# Reading a nanobody interface on S-adenosylmethionine decarboxylase

The starting design is a 124-residue nanobody, modelled against a mostly helical patch of its target, S-adenosylmethionine decarboxylase proenzyme. Structures and outcomes here are computed, not measured: every effect comes from comparing the scores of predicted interfaces.

Target: MTNALGRHVLLEFYGCPPETLTSTDYVEDVLVGAARVSNAHIVNHLFHQFLPYGVSGVVVIEESHYTIHTWPEHGYAAIDLFTCSDDVDVEVAIQYLKDHFKPSKIEKVEVDRGVNFKLEAV

Starting nanobody: QVQLVESGGGLVQAGDSLRLACAASGIDIPFHVLGWFRQAPGKEREYIARISPVLGDTYYADSVKGRYTISRDNAKNTAYLQMNSLKPEDTANYYCAANKNSRAIERGSPDGYWGQGTQVTVSS

A model of the two together, with the target as the first chain:
Amino acid sequence: MTNALGRHVLLEFYGCPPETLTSTDYVEDVLVGAARVSNAHIVNHLFHQFLPYGVSGVVVIEESHYTIHTWPEHGYAAIDLFTCSDDVDVEVAIQYLKDHFKPSKIEKVEVDRGVNFKLEAV
Amino acid sequence: QVQLVESGGGLVQAGDSLRLACAASGIDIPFHVLGWFRQAPGKEREYIARISPVLGDTYYADSVKGRYTISRDNAKNTAYLQMNSLKPEDTANYYCAANKNSRAIERGSPDGYWGQGTQVTVSS
């Protein structure tokens, strides 16, 4: 079904070196970088350092948003890539994230959002 | 053990250039915000520059903007501060620092990693 308002890619990054997930500015630079290389147009971004460790952040893009939450103690990051535009190359974003967070294993789930609005919502 | 070791300081004349280096061991600086500070005798420590880990975004204090350049060489685990057009008022002990985020660097947080400092003296 291609009758969706947006494409939401949920990423599970396992086995990341903890040092890639701990520094707020490192995590911010990587997620901002992923947005840029994927042709997303950044509106704003906000990142928060948790104690004792872990980072949560969002990059708001014209096309929707990218988000992340890291668990350095588990070597794990949960990443959301949400876009309403075919011009955003999500696969380029995923590769950039892999190159900088260096997971040993990845799981990906794609979810269509806003389905059937064009068919029955009237 | 974590160490940041500054080098490259010395006595120079006004108008000269110097390049400071900060060699790190025991941590991997590619994952850190790096900063430079200076402290003149009898004055508070001044935050003068920082560089972000991946994108290389920089900040400079107004007192050094246009004359100083911060950089990093991740392969050598080393940060640099290029100082051009030096003035007598640049005389200070210069410190490098590494921390997890730019706010901690800006505040000069004591829970980061700090070098011992290298003296720069600029004579007229």
């Amino acid at each position: 079904m291609t009758n969706a308002l947006g494409r939401h890619v949920l990423l599970e990054f396992y086995g990341c070196p903890p040092e890639t997930l701990t520094s707020t500015d490192y995590v911010e630079d990587v997620l901002v970088g992923a947005a840029r290389v994927s042709n997303a147009h950044i509106v704003n971004h906000l990142f928060h350092q948790f104690l004792p460790y872990g980072v949560s952040g969002v990059v708001v893009i014209e096309e929707s948003h990218y988000t992340i939450h890291t668990w350095p103690e588990h070597g794990y990051a949960a990443i959301d890539l949400f876009t309403c535009s075919d011009d955003v190359d999500v696969e380029v974003a995923i590769q950039y994230l892999k190159d900088h967070f260096k997971p040993s294993k990845i799981e990906k789930v794609e979810v269509d959002r806003g389905v059937n609005f064009k068919l029955e919502a009237v | 053990q974590v160490q940041l070791v500054e080098s490259g300081g010395g006595l120079v004349q006004a108008g000269d250039s110097l390049r400071l280096a900060c060699a790190a061991s025991g941590i991997d600086i590619p994952f850190h915000v790096l900063g430079w500070f200076r402290q003149a005798p009898g004055k508070e420590r001044e935050y003068i520059a920082r560089i972000s880990p991946v994108l290389g975004d920089t900040y400079y204090a107004d007192s050094v903007k246009g004359r100083y350049t911060i950089s990093r060489d991740n392969a050598k685990n080393t940060a640099y501060l290029q100082m051009n057009s030096l003035k007598p008022e640049d005389t200070a002990n210069y410190y490098c620092a590494a921390n997890k985020n730019s706010r901690a660097i800006e505040r000069g947080s004591p829970d980061g990693y700090w070098g011992q400092g290298t003296q720069v003296t600029v004579s007229s």

Numbering is sequential along each chain, with no antibody scheme. In the binder's first recognition loop, CDR1, Phe31 rests against target Glu19, Thr20 and Tyr26, and Val33 against target Asp25. CDR2 gathers around target Asp29, while CDR3 hydrogen-bonds to target Ser23 and Asp25.

Each trial makes two swaps in the current lead, the best design so far, and is judged against it. Swapped residues always belong to the binder.

## Trial 1: p.Phe31Val + p.Val54Ile

Phe31 lies against target Glu19, Thr20 and Tyr26, and CDR2's Val54 against target Tyr26 and Asp29. What happens when one shrinks and the other grows?

Result: Predicted affinity falls. No dependable pose emerges, perhaps because both swaps disturb the fit around target Tyr26.

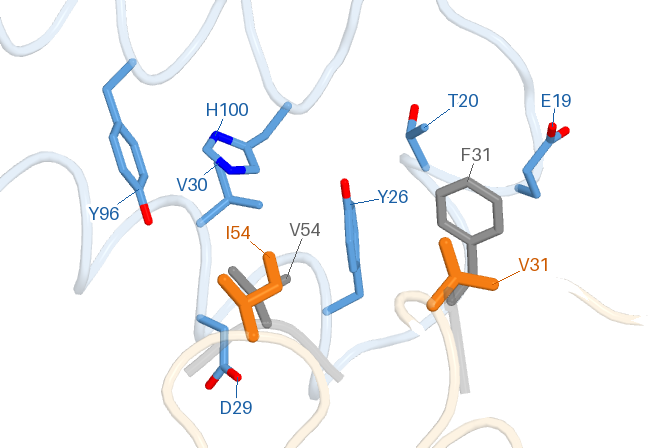
The p.Phe31Val + p.Val54Ile swaps near target Glu19, Tyr26 and Asp29, with old side chains gray, new ones orange and target residues blue. Dashes in these pictures mark polar contacts in a single prediction; the text goes by what most predictions agree on, which may be fewer bonds.

## Trial 2: p.Asp28Leu + p.Ser102Arg

CDR1's Asp28 sits near the like charge of target Glu19, and CDR3's Ser102 hydrogen-bonds to target Asp25. How do a neutral leucine and a positive arginine compare?

Result: The variant is inferior by the score, and its placement is uncertain. The charges look favorable, but arginine may be too long to replace serine's close hydrogen bond.

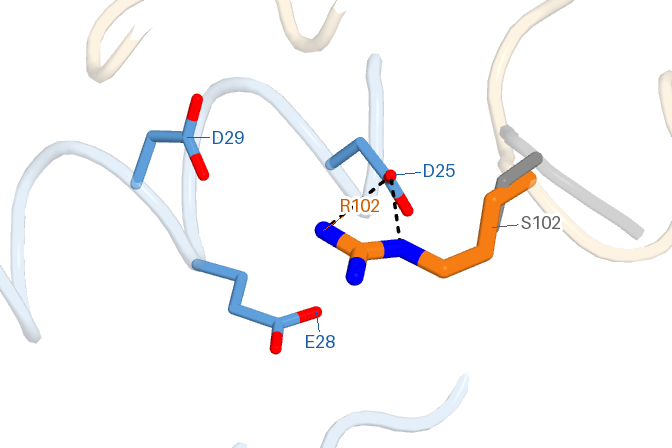
The p.Ser102Arg swap with target Asp25, Glu28 and Asp29.

## Trial 3: p.Val54Asn + p.Asn101Ile

Val54 covers target Tyr26 and Asp29, while CDR3's Asn101 grazes target Thr24 and Asp25. What if polar and nonpolar trade places?

Result: Binding is far less likely, by the model, which finds no clear pose. Asparagine may be a poor substitute for valine against an aromatic ring.

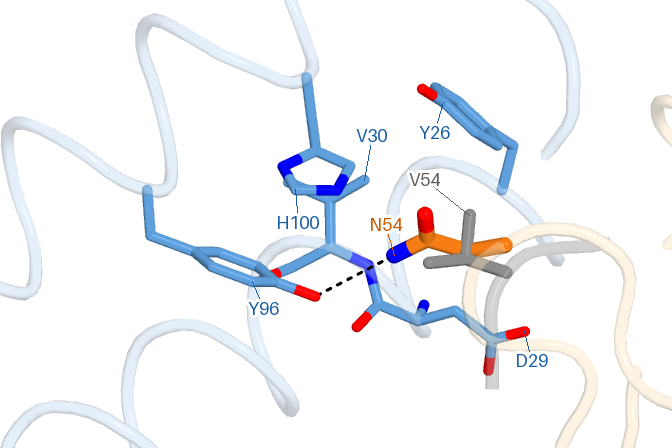
The p.Val54Asn swap with target Tyr26, Asp29 and Val30.

## Trial 4: p.Phe31Trp + p.Asn101Tyr

Phe31 meets target Glu19, Thr20 and Tyr26, and Asn101 skims target Thr24 and Asp25. What do larger, aromatic side chains do here?

Result: This is a much poorer predicted binder, with no settled position. Either ring could outgrow the available space.

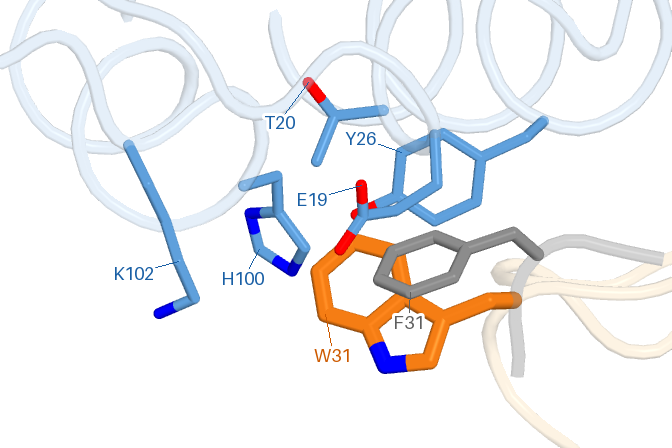
The p.Phe31Trp swap with target Glu19, Thr20 and Tyr26.

## Trial 5: p.Pro30Glu + p.Gly56Leu

CDR1's Pro30 just brushes target Tyr26, as CDR2's Gly56 does target Asp29. What follows from lengthening both side chains?

Result: Predicted affinity rises, and this becomes the current lead. Glu30 lightly touches target Tyr26 and Lys102, and Leu56 still only brushes target Asp29. Attraction to the lysine or altered loop shape may help, but such faint contacts explain little.

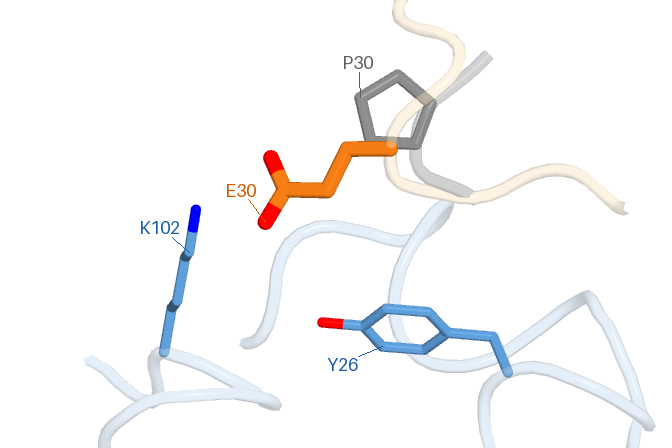
The p.Pro30Glu swap with target Tyr26 and Lys102.

## Trial 6: p.Glu30Asp + p.Phe31Met

Glu30 skims target Tyr26 and Lys102, while Phe31 presses on target Glu19, Thr20 and Tyr26. How do a shorter acid and a flexible nonpolar chain fare?

Result: By the score, the pair is greatly inferior, and no reliable pose forms. Methionine may not reproduce the ring's flat packing face.

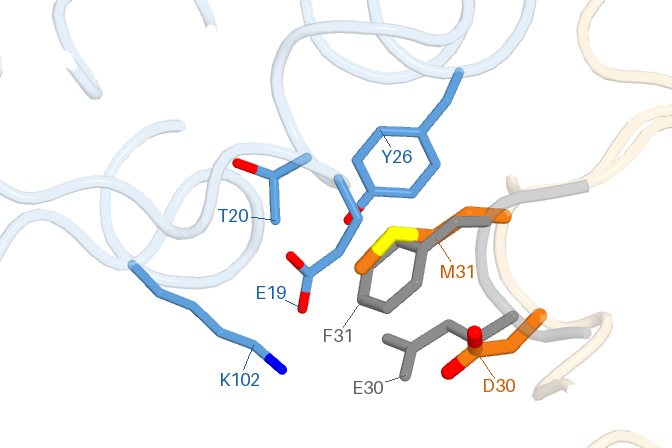
The p.Glu30Asp + p.Phe31Met swaps with target Glu19, Thr20, Tyr26 and Lys102.

## Trial 7: p.Phe31Asn + p.Leu56Arg

Phe31 sits against target Glu19, Thr20 and Tyr26, and Leu56 grazes target Asp29. What if both turn polar?

Result: Predicted affinity falls steeply, leaving the pose unresolved. Any attraction between arginine and target Asp29 may be outweighed by losing the ring.

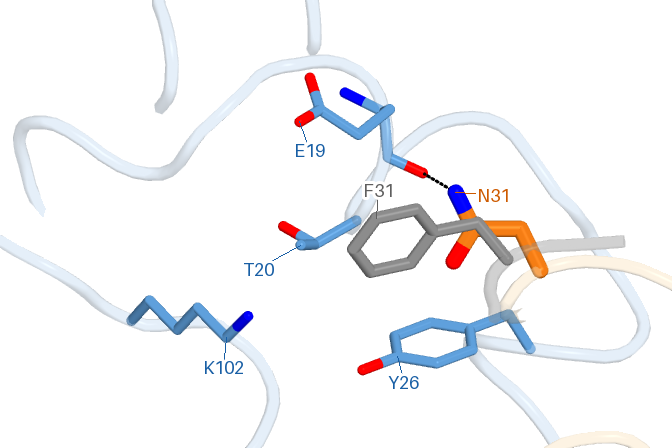
The p.Phe31Asn swap with target Glu19, Thr20 and Tyr26.

## Trial 8: p.Pro53Asn + p.Lys100Ser

CDR2's Pro53 nestles against target Asp25 and Tyr26. CDR3's Lys100 lies along target Ser23 and shares a backbone hydrogen bond with it. How do small polar replacements compare?

Result: The design is much less likely to bind, by the model, and lacks a convincing pose. Proline's rigidity or lysine's long packing surface may be missed.

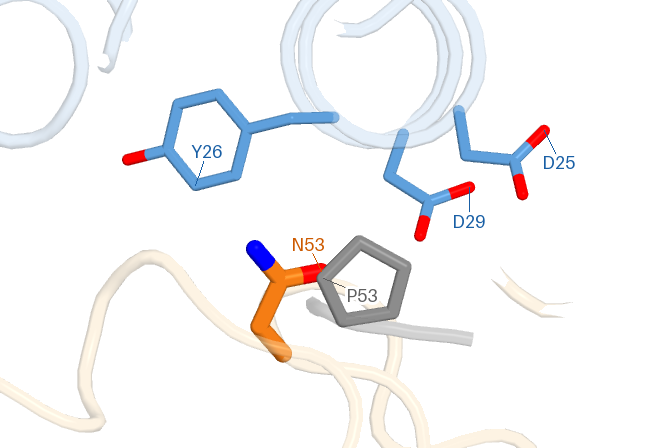
The p.Pro53Asn swap with target Asp25, Tyr26 and Asp29.

## Trial 9: p.Phe31Glu + p.Leu56Ile

Phe31 contacts target Glu19, Thr20 and Tyr26, and Leu56 brushes target Asp29. What comes of an acid at the first site and an isomer at the second?

Result: A far poorer predicted binder emerges, with no trustworthy placement. Glutamate gives up the ring and may also repel target Glu19.

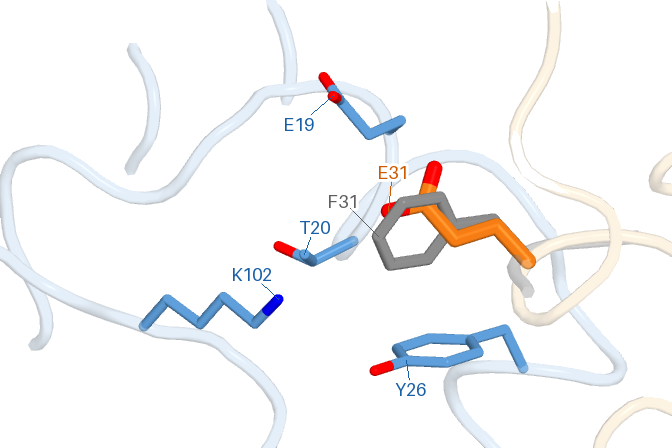
The p.Phe31Glu swap, laid onto the earlier design's pose, with target Glu19, Thr20 and Tyr26.

## Trial 10: p.Asp57Glu + p.Asn101Ser

CDR2's Asp57 lies near the like charge of target Asp29, and Asn101 lightly touches target Thr24, Asp25 and Gln49. What if the acid lengthens and the asparagine shrinks?

Result: The variant is superior by the score and takes over as the current lead. Glu57 remains near target Asp29 but forms a salt bridge with target Arg36, while Ser101 grazes target Thr24 and Asp25. Glutamate's extra reach plausibly helps, though serine may contribute too.

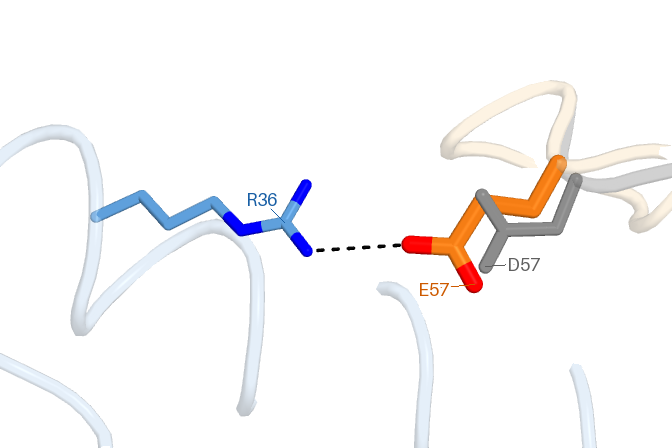
The p.Asp57Glu swap with target Arg36.

## Trial 11: p.Leu55Asn + p.Ser102Tyr

CDR2's Leu55 rests on target Asp29 and Val32, and Ser102 hydrogen-bonds to target Asp25. How do an amide and a hydroxyl-bearing ring fare?

Result: Predicted affinity falls sharply, and no firm pose appears. Asparagine probably loses nonpolar packing, and tyrosine holds its hydroxyl much farther out than serine does.

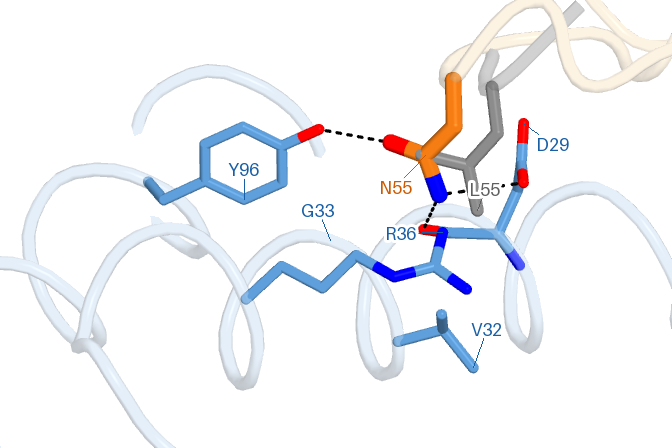
The p.Leu55Asn swap with target Asp29, Val32 and Arg36.

## Trial 12: p.Phe31Gly + p.Leu55Thr

Phe31 covers target Glu19, Thr20 and Tyr26, and Leu55 covers target Asp29 and Val32. What does trimming both do?

Result: By the model, binding becomes far less likely, with the pose in doubt. Both swaps remove nonpolar surface, possibly leaving gaps.

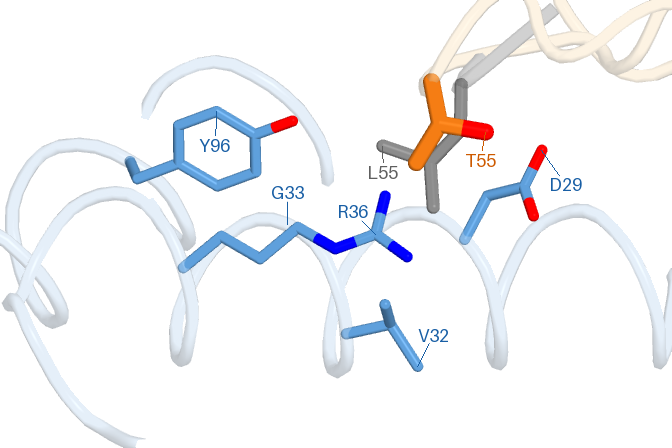
The p.Leu55Thr swap with target Asp29, Val32 and Gly33.

## Trial 13: p.Glu30Ile + p.Leu55Trp

Glu30 brushes target Tyr26 and Lys102, while Leu55 leans on target Asp29 and Val32. What does added nonpolar bulk bring?

Result: The pair is markedly inferior by the score and cannot be placed reliably. Since smaller replacements also appear in losing pairs, position 55 may need leucine's particular shape.

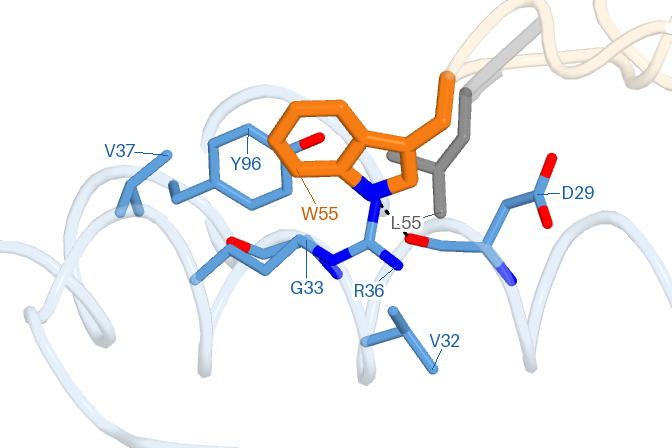
The p.Leu55Trp swap with target Asp29, Val32, Gly33 and Arg36.

## Trial 14: p.Ser52Pro + p.Ser101Arg

CDR2's Ser52 hydrogen-bonds to target Asp29, and Ser101 skims target Thr24 and Asp25. What if one stiffens and the other becomes long and positive?

Result: This is a far poorer predicted binder, without a well-defined pose. Proline lacks serine's hydrogen-bond donors, and arginine may crowd position 101.

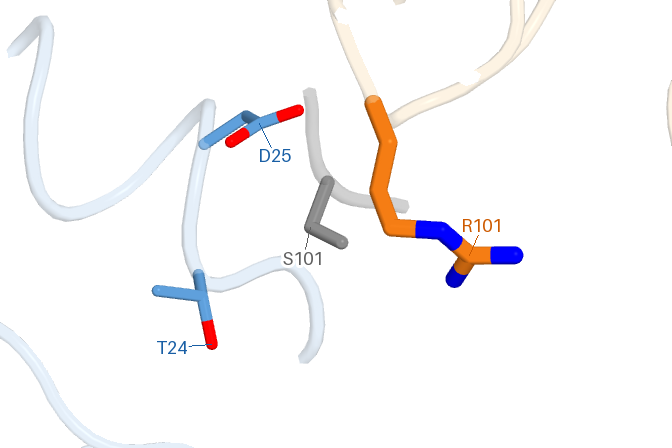
The p.Ser101Arg swap with target Thr24 and Asp25.

## Trial 15: p.Phe31Tyr + p.Pro53Val

Phe31 meets target Glu19, Thr20 and Tyr26, and Pro53 meets target Asp25, Tyr26 and Asp29. How do replacements of similar size compare?

Result: There is a large fall in predicted affinity, and no dependable pose. Tyrosine's hydroxyl may not fit, or CDR2 may rely on proline for its shape.

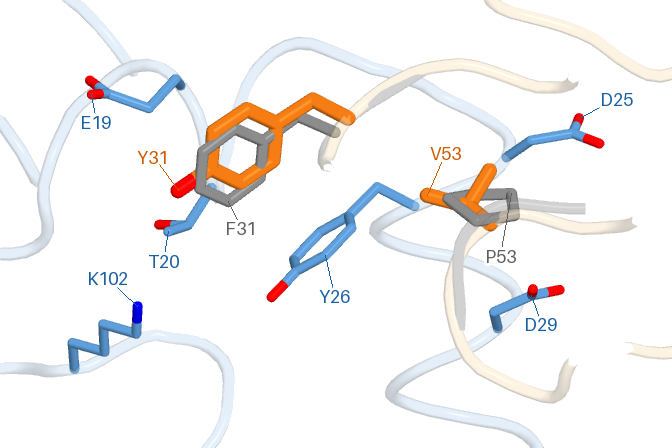
The p.Phe31Tyr + p.Pro53Val swaps with target Glu19, Asp25, Tyr26 and Asp29.

## Trial 16: p.Val54Ala + p.Leu56Ile

Val54 lies against target Tyr26 and Asp29, and Leu56 just reaches target Asp29. What happens when both change shape but stay nonpolar?

Result: The variant is much less likely to bind, by the model, and its position is unclear. Alanine may underfill valine's niche, though Ile56, now in a second losing pair, could share the blame.

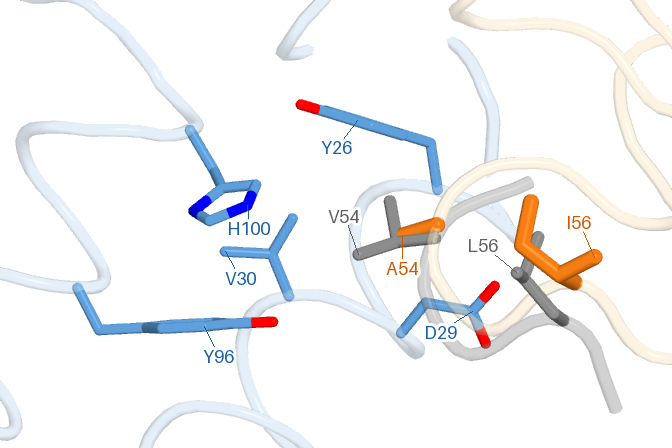
The p.Val54Ala + p.Leu56Ile swaps with target Tyr26, Asp29 and Val30.

## Trial 17: p.His32Tyr + p.Arg103Glu

Neither CDR1's His32 nor CDR3's Arg103 keeps lasting contact with the target. What do a larger ring and a reversed charge do?

Result: The design is a better predicted binder and becomes the current lead. Neither new residue contacts the target consistently, so contacts do not explain the gain. An indirect effect on loop shape is possible.

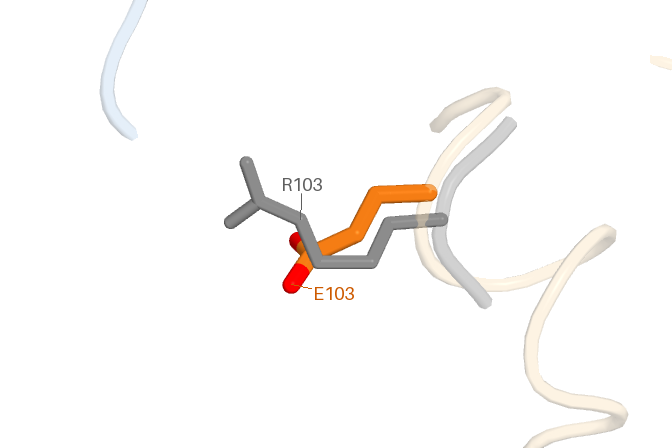
The p.Arg103Glu swap, with no target residue close enough to be drawn.

## The final design

The best design overall comes from trial 17 and carries p.Pro30Glu + p.His32Tyr + p.Gly56Leu + p.Asp57Glu + p.Asn101Ser + p.Arg103Glu. It is far superior to the start by the score, although its predicted interface is only moderately confident.

Final nanobody: QVQLVESGGGLVQAGDSLRLACAASGIDIEFYVLGWFRQAPGKEREYIARISPVLLETYYADSVKGRYTISRDNAKNTAYLQMNSLKPEDTANYYCAANKSSEAIERGSPDGYWGQGTQVTVSS

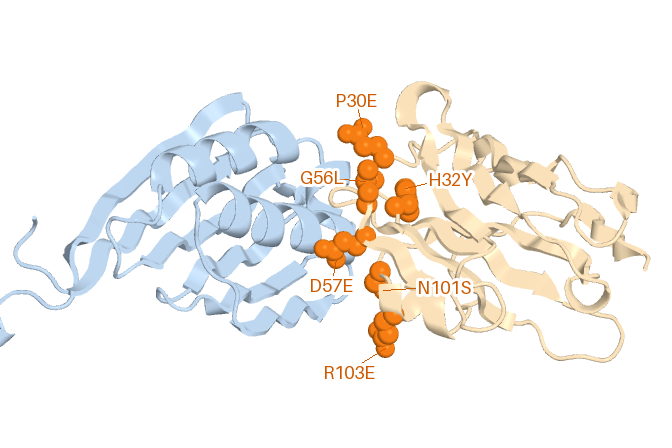
The whole final complex, with the target pale blue, the binder pale orange and side chains that differ from the start as orange spheres.

## What this target wants from a binder

Because swaps come in pairs, each position's preference is an inference. The predictions favor keeping a closely fitted nonpolar core: binder Phe31, Pro53 and Val54 around target Tyr26, Leu55 on target Val32, and Val33 against target Asp25. They also favor small hydroxyl side chains at binder positions 52 and 102, bonding to target Asp29 and Asp25. Binder Lys100 lies along target Thr22 and Ser23 and makes backbone hydrogen bonds with target Ser23, Thr24 and Asp25.

The predicted gains come at the margins and beyond. They go with an acid at binder position 57 long enough to reach target Arg36, a small residue at 101 and, for less evident reasons, Glu30, Tyr32, Leu56 and Glu103.

The predictions disfavor resizing or adding polarity to the core, placing bulky residues at binder positions 101 and 102, and adding arginine simply because the target patch is acidic.